A nanobody against UPF0102 protein DFJ65_1685

The surface this nanobody covers is a patch of loops, flanked by strands and the end of a helix, on UPF0102 protein DFJ65_1685 from Dermacoccaceae. Every structure here is computed, and every effect on binding comes from a model's assessment of the interface rather than a measurement.

Target: MDEEMTRHRRSLGAQGEEIAADYLRSLDWSLLERNWRCNEGELDMIAYDCETGAVVAVEVKTRNTAHFGRPVEHVGQDKIDRVHRLVRRWLYEQGLFAREVRVDLIGIVLVDDAVVDLEHLRDIA

Starting nanobody: EVKLVESGGGLVQPGGSLRLSCAASGSLVSKMLVGWYRQTPGKQRDLVADIDPFGKIKYGDSVKGRFTISRDNTKNTVYLQMNSLKPEDTAVYYCYGPPNPDRDYWGQGTQVTVSS

Modelled complex:
């Protein structure tokens, strides 16, 4: 990175999350929340999957190289369980009914601001 | 507490139309799963239609294409437009909201009778 990269110095995670948001919009999903926080943790995205009628917590993993396996590898069950609890807390705070709740992962590989790979794992819990 | 009040039932000839209304209080229909079930004597209540907070609608198989559910958030009311009514649509129609930990929310019901 040099001086001319300053205008492009968004974090890798922020770039990945914007790409994930565009991808979900291309599926006609509604984005309900981004970067939600409470005293017990945080969620990257909350979306509505209009095909299944599920409220989906979407966790985004982004890397700038393919050298170390897929971005979605090694997501532990404890993390998945916590994400499930957090999205249900969000629903409670919003006063919203959801028919179903789901957790998805989106893994993204960016090289020179180009998406080299995008993987969407549905219903990982 | 949540309260659901139905109206709009009545007697209609086959092929006719009716519009049912379900006015809610104690919660916003924009945040609920709200819908309609119907019951004939001696039978269980069957789903007619429902709509969730995100606008996703489900219909019972026997009413698809003839009935339309809609929501008016400014009046906190859910409607069921029933077209091309048939004698088998004769039933008591109940407005239904989602269960809470303690109980379901049901209206008192409105009679729809389709007869010559």
């Amino acid at each position: 990175m040099d001086e001319e990269m300053t205008r492009h110095r968004r974090s890798l995670g922020a770039q990945g999350e914007e790409i994930a948001a565009d991808y979900l919009r291309s599926l006609d999903w509604s984005l309900l929340e981004r970067n939600w926080r409470c005293n017990e943790g945080e969620l990257d995205m909350i979306a509505y999957d209009c095909e299944t009628g599920a409220v989906v917590a979407v966790e985004v993993k982004t890397r700038n190289t393919a050298h170390f396996g897929r971005p979605v590898e090694h997501v532990g069950q404890d993390k998945i369980d916590r994400v499930h609890r957090l999205v249900r807390r969000w629903l409670y705070e919003q006063g919203l009914f959801a028919r179903e709740v789901r957790v998805d992962l989106i893994g993204i590989v960016l090289v020179d601001d180009a998406v080299v790979d995008l993987e969407h794992l549905r219903d990982i819990a | 507490e949540v309260k659901l009040v139905e109206s709009g039932g009545g007697l209609v000839q086959p092929g006719g139309s009716l519009r049912l209304s379900c006015a809610a209080s104690g919660s916003l229909v924009s945040k609920m799963l709200v819908g309609w079930y119907r019951q004939t004597p001696g039978k269980q209540r069957d789903l007619v239609a429902d709509i969730d907070p995100f606008g996703k609608i489900k219909y019972g198989d026997s009413v698809k294409g003839r009935f339309t559910i809609s929501r008016d958030n400014t009046k906190n009311t859910v409607y069921l437009q029933m077209n091309s009514l048939k004698p088998e649509d004769t039933a008591v129609y109940y407005c239904y909201g989602p269960p809470n930990p303690d109980r379901d929310y049901w209206g008192q019901g409105t009679q729809v009778t389709v007869s010559s």

Residues are numbered sequentially along each chain, not by an antibody scheme. At the start, the binder's Lys31 lies along target residues Gln94 to Phe97, and its Leu33, Pro53 and Pro98 meet Phe97. Binder Asp50 and Asp52 form salt bridges with target Arg99, while binder Phe54 rests against the target's Leu32, Tyr48, Val55 and Leu96. Each mutant is built from and compared with the working design, the best so far.

What does K56G do in CDR2? It gives a better predicted binder and becomes the working design. The lysine hydrogen-bonded to the backbone of target Cys50 and touched Thr52 and Gly53. Glycine gives these up but keeps the backbone hydrogen bond to target Arg99. Binder Asp52 gains contact with target Tyr48, and binder Phe54 with target Ala98, so removing the side chain may let the loop settle closer.

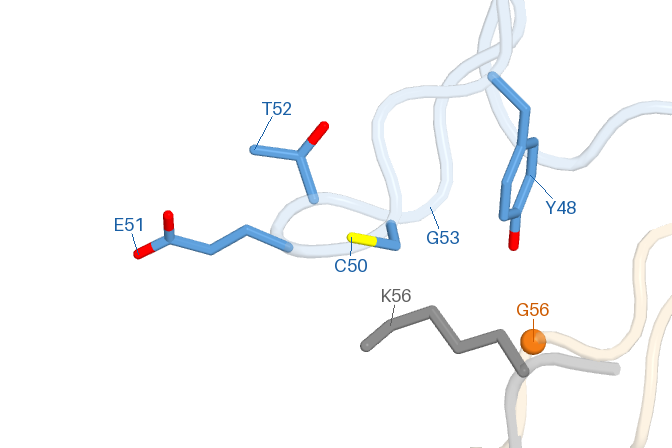
K56G near target Tyr48 and Cys50 to Gly53, with the old side chain gray, the new one orange and target residues blue. These views use one predicted model apiece and draw its polar contacts as dashes; the text counts only contacts that most of the models share.

How does L33M/I57L, spanning CDR1 and CDR2, fare? This mutant is a poorer predicted binder and is dropped. Methionine keeps leucine's contact with target Phe97 and also reaches Arg99, which position 57 only grazes before and after. These contacts do not explain the decline.

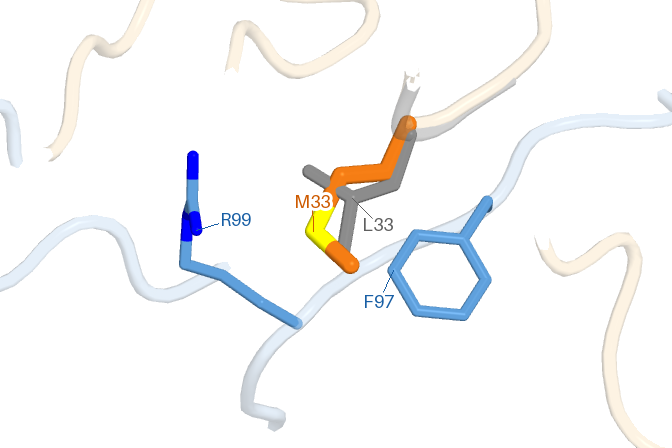
L33M beside target Phe97 and Arg99.

What follows from D50P/I57W in CDR2? The result is a far poorer predicted binder, with no reliable placement on the target, and is discarded. Proline cannot make Asp50's salt bridge to target Arg99, and tryptophan adds bulk where isoleucine hardly met that residue. Either could be responsible.

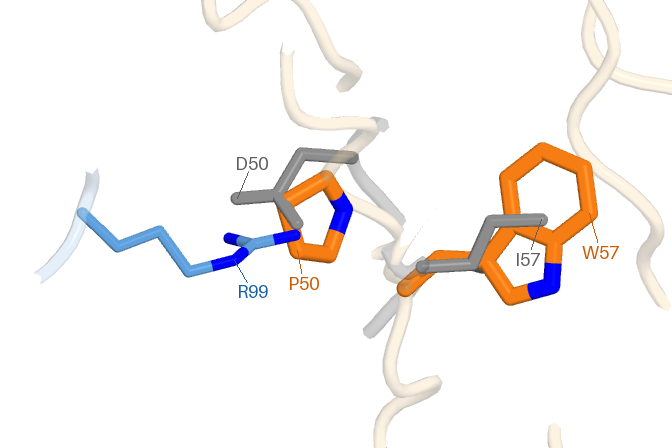
D50P/I57W overlaid on the earlier pose, with target Arg99.

What about I51V/P99R, in CDR2 and CDR3? The pair makes a better predicted binder, and both mutations join the working design. Old and new alike, binder position 51 only brushes target Arg99, and binder position 99 only brushes target Phe97. The benefit may be indirect, through loop shape, and cannot be assigned to either mutation.

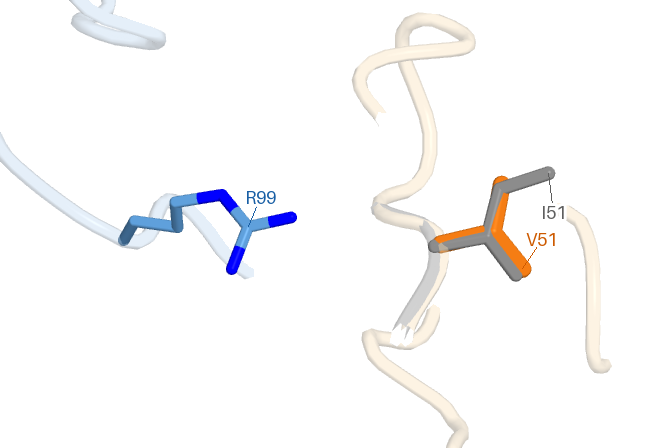
I51V near target Arg99.

Where does L33T/D52G/I57V lead? It leads to a far poorer predicted binder that the model cannot dock with confidence, so it is left behind. Glycine removes the carboxylate that bonded to target Tyr48 and Arg99, and threonine offers less nonpolar surface than the leucine that met Phe97 and Arg99. Position 57 was peripheral, but the individual effects cannot be separated.

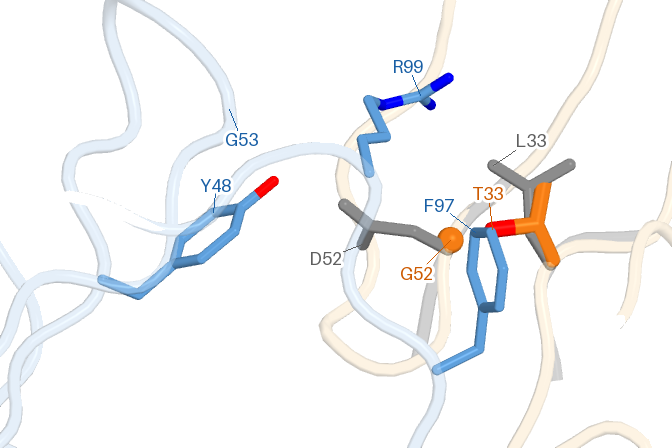
L33T and D52G overlaid on the earlier pose, with target Tyr48, Gly53, Phe97 and Arg99.

How does D50S/G56R compare? It is a much poorer predicted binder, lacks a dependable pose and is not kept. Serine removes a negative charge paired with target Arg99, while arginine adds a positive one where glycine bonded to that residue through its backbone. Both plausibly make CDR2 less welcoming to the target's arginine.

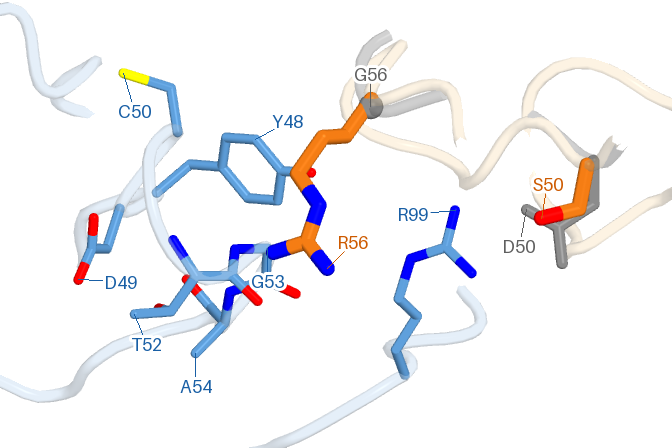
D50S/G56R overlaid on the earlier pose, with target residues including Tyr48, Cys50 and Arg99.

What is the effect of G56L/N100T? The mutant is a poorer predicted binder, and the working design stands. Leucine keeps the backbone bond to target Arg99, and CDR3 position 100 remains at the fringe of target Phe97. Binder Asp52 gains contact with target Arg99, but the Asp52–Tyr48 and Phe54–Ala98 contacts that arrived with glycine disappear. A side chain at 56 may shift the loop, though N100T could contribute.

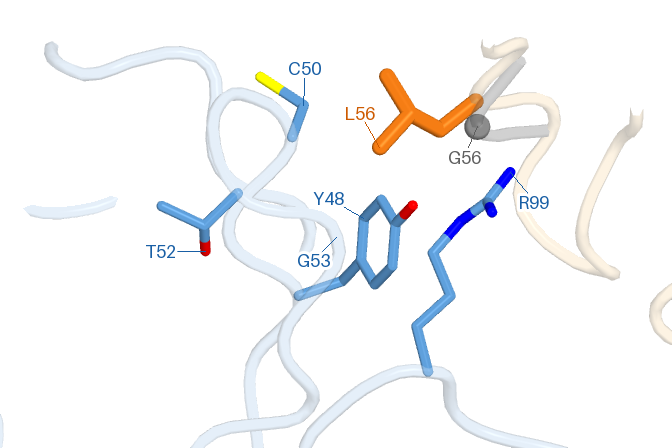
G56L with target Tyr48, Cys50, Thr52, Gly53 and Arg99.

What happens with P98A/N100S/R103D in CDR3? A better predicted binder emerges, and all three mutations are carried forward. Alanine retains proline's contact with target Phe97, position 100 still only skims it, and neither residue at 103 steadily touches the target. Binder Pro101 now meets Phe97 and binder Asp52 lies closer against target Arg99, while binder Leu33 and Phe54 lose contact with target Arg99 and Ala98, respectively. CDR3 may fit around Phe97 better, but no single mutation can be credited.

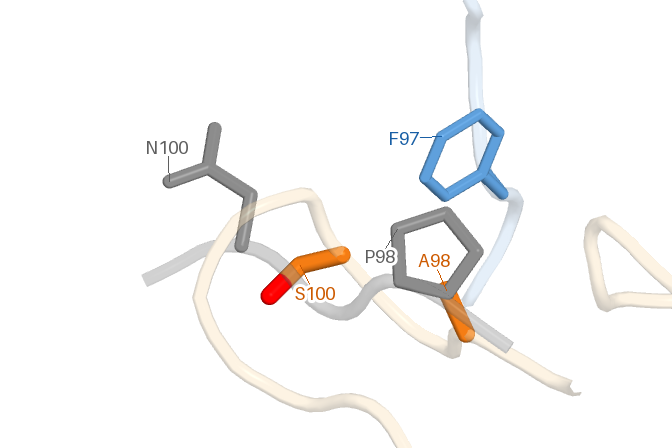
P98A and N100S beside target Phe97.

How does D50F/R99K turn out? It is a far poorer predicted binder, with no trustworthy pose, and is set aside. The binder's Arg99 only grazed target Leu96 and Phe97, and lysine preserves its charge. The likelier cause is phenylalanine at 50, an uncharged ring in place of a salt bridge to the target's Arg99.

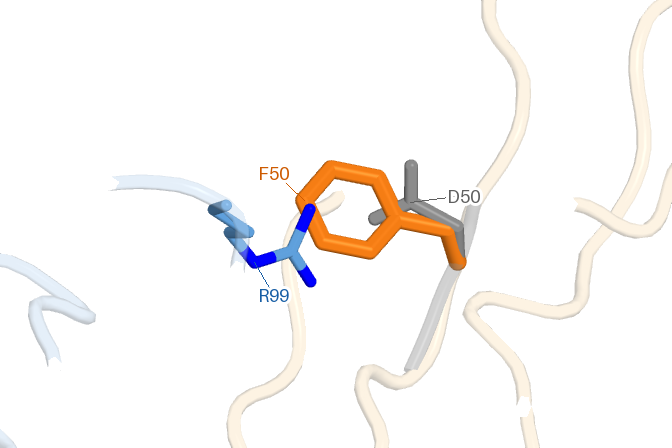
D50F overlaid on the earlier pose, with target Arg99.

What does L33Y do alone? It yields a much poorer predicted binder and is not adopted. Tyrosine keeps leucine's contact with target Phe97, reaches Ala98 and Arg99, and hydrogen-bonds to the Arg99 backbone. Binder Phe54 and Tyr96 also gain contacts. However, binder Lys31 loses its backbone bond to Phe97 and its contact with Gly95, and binder Asp52 fits less closely against target Arg99. The ring seems to win new contacts by displacing more valuable ones.

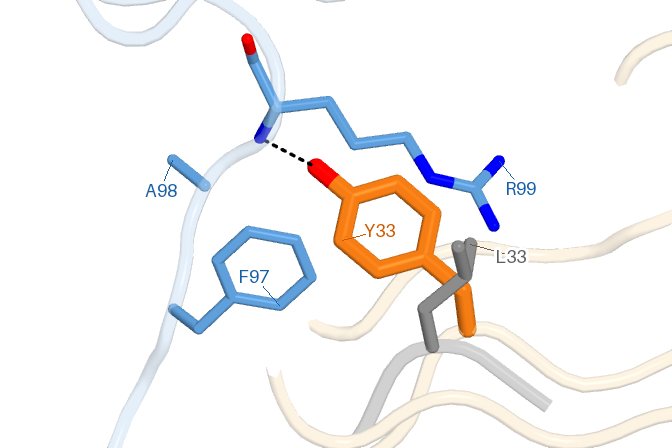
L33Y with target Phe97, Ala98 and Arg99.

What comes of K31E/L33F in CDR1? This is a far poorer predicted binder with no convincing placement, so neither mutation stays. Glutamate cannot donate the hydrogen bond that lysine gave the backbone of target Gln94, and phenylalanine may crowd target Phe97 where leucine fitted.

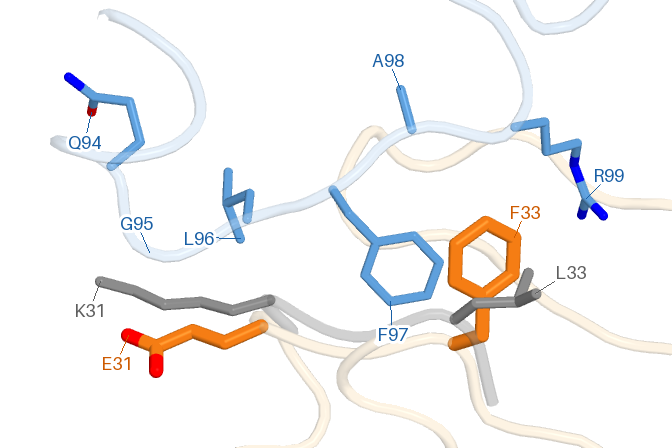
K31E/L33F overlaid on the earlier pose, with target Gln94 to Arg99.

How does G56V fare? Valine makes a poorer predicted binder, so glycine stays. The backbone bond to target Arg99 survives, but binder Asp52 again loses its close fit against target Tyr48. That contact is also missing with lysine or leucine at 56, suggesting that the loop sits best without a side chain here.

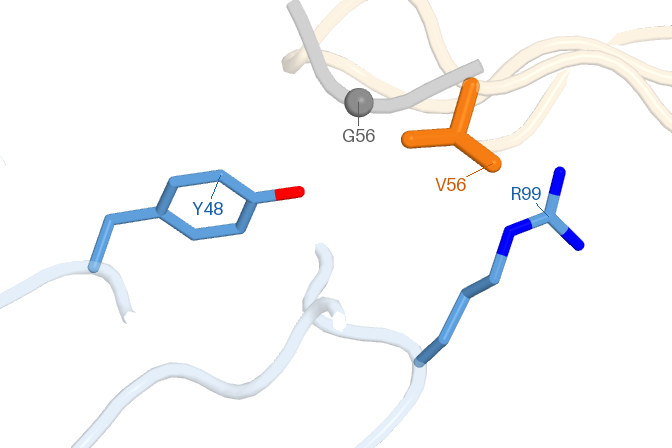
G56V with target Tyr48 and Arg99.

What about L33F by itself? It gives a far poorer predicted binder that cannot be placed reliably, and leucine is retained. As with tyrosine, a ring seems too bulky for leucine's place against target Phe97. This mutation alone could account for the K31E/L33F result, leaving the effect of K31E unknown.

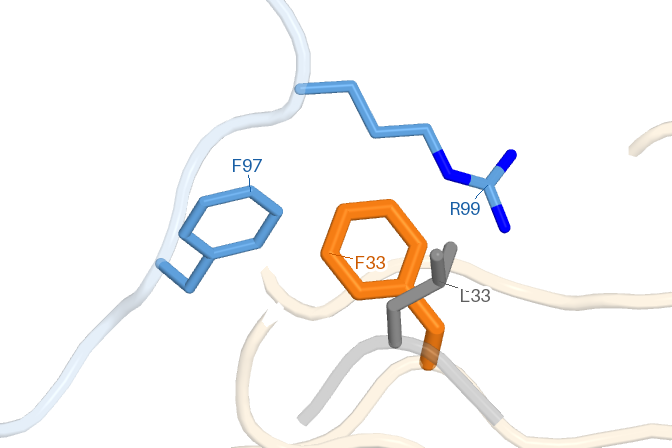
L33F beside target Phe97 and Arg99.

What does V51L/P53F/K58R do to CDR2? The mutant is a much poorer predicted binder, has no credible pose and is dropped. Val51 scarcely met target Arg99, and arginine at 58 preserves a like charge where lysine touched that residue. Replacing the compact proline against target Leu96 and Phe97 looks the most disruptive change, though it is not isolated here.

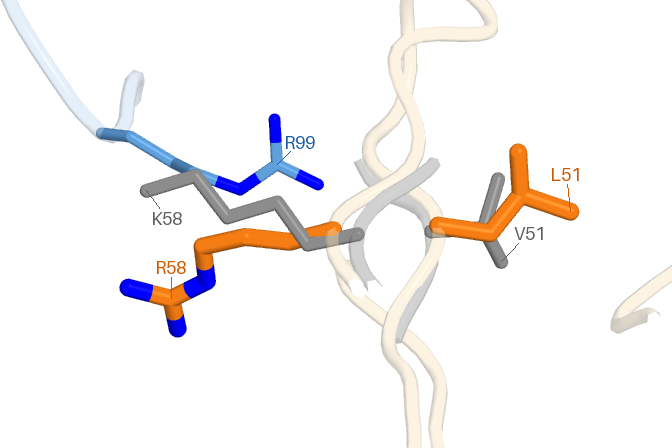
V51L and K58R near target Arg99.

And how does P53L compare? It is a far poorer predicted binder, so proline remains. Leucine still touches target Leu96 and Phe97, and binder Phe54 gains target Ala98. But binder Lys31 loses its hydrogen bond to target Gln94 and its contacts with Gly95 and Leu96. A larger, more flexible residue probably nudges neighbouring CDR1 out of place.

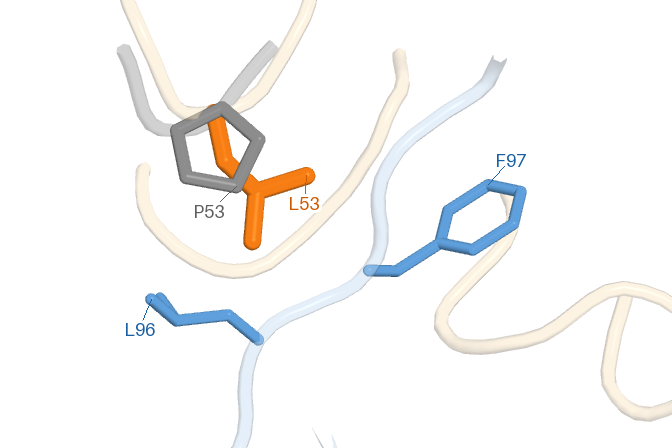
P53L beside target Leu96 and Phe97.

The best design overall carries I51V/K56G/P98A/P99R/N100S/R103D. It is a far better predicted binder than the starting nanobody, with a confidently modelled interface.

Final nanobody: EVKLVESGGGLVQPGGSLRLSCAASGSLVSKMLVGWYRQTPGKQRDLVADVDPFGGIKYGDSVKGRFTISRDNTKNTVYLQMNSLKPEDTAVYYCYGARSPDDDYWGQGTQVTVSS

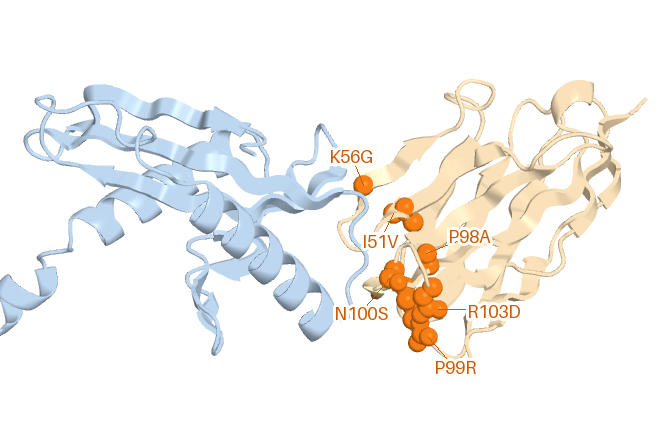
The final complex, with the target pale blue, the binder pale orange and side chains that differ from the start as orange spheres.

The predictions favor surrounding target Phe97 with modestly sized nonpolar side chains, namely binder Leu33, Pro53, Ala98 and Pro101. They favor acidic binder residues at 50 and 52 to meet target Arg99, with Asp52 also bonding to Tyr48, although neither aspartate was changed alone. Glycine is preferred at binder position 56, where the backbone supplies the bond to Arg99. The modelled interface also rests on binder Lys31 along target Gln94 to Phe97, and on the untested aromatic ring of binder Phe54 against target Leu32, Tyr48, Val55 and Leu96. The changes to avoid are rings at 33, extra bulk at 53, side chains at 56 and, probably, loss of either negative charge.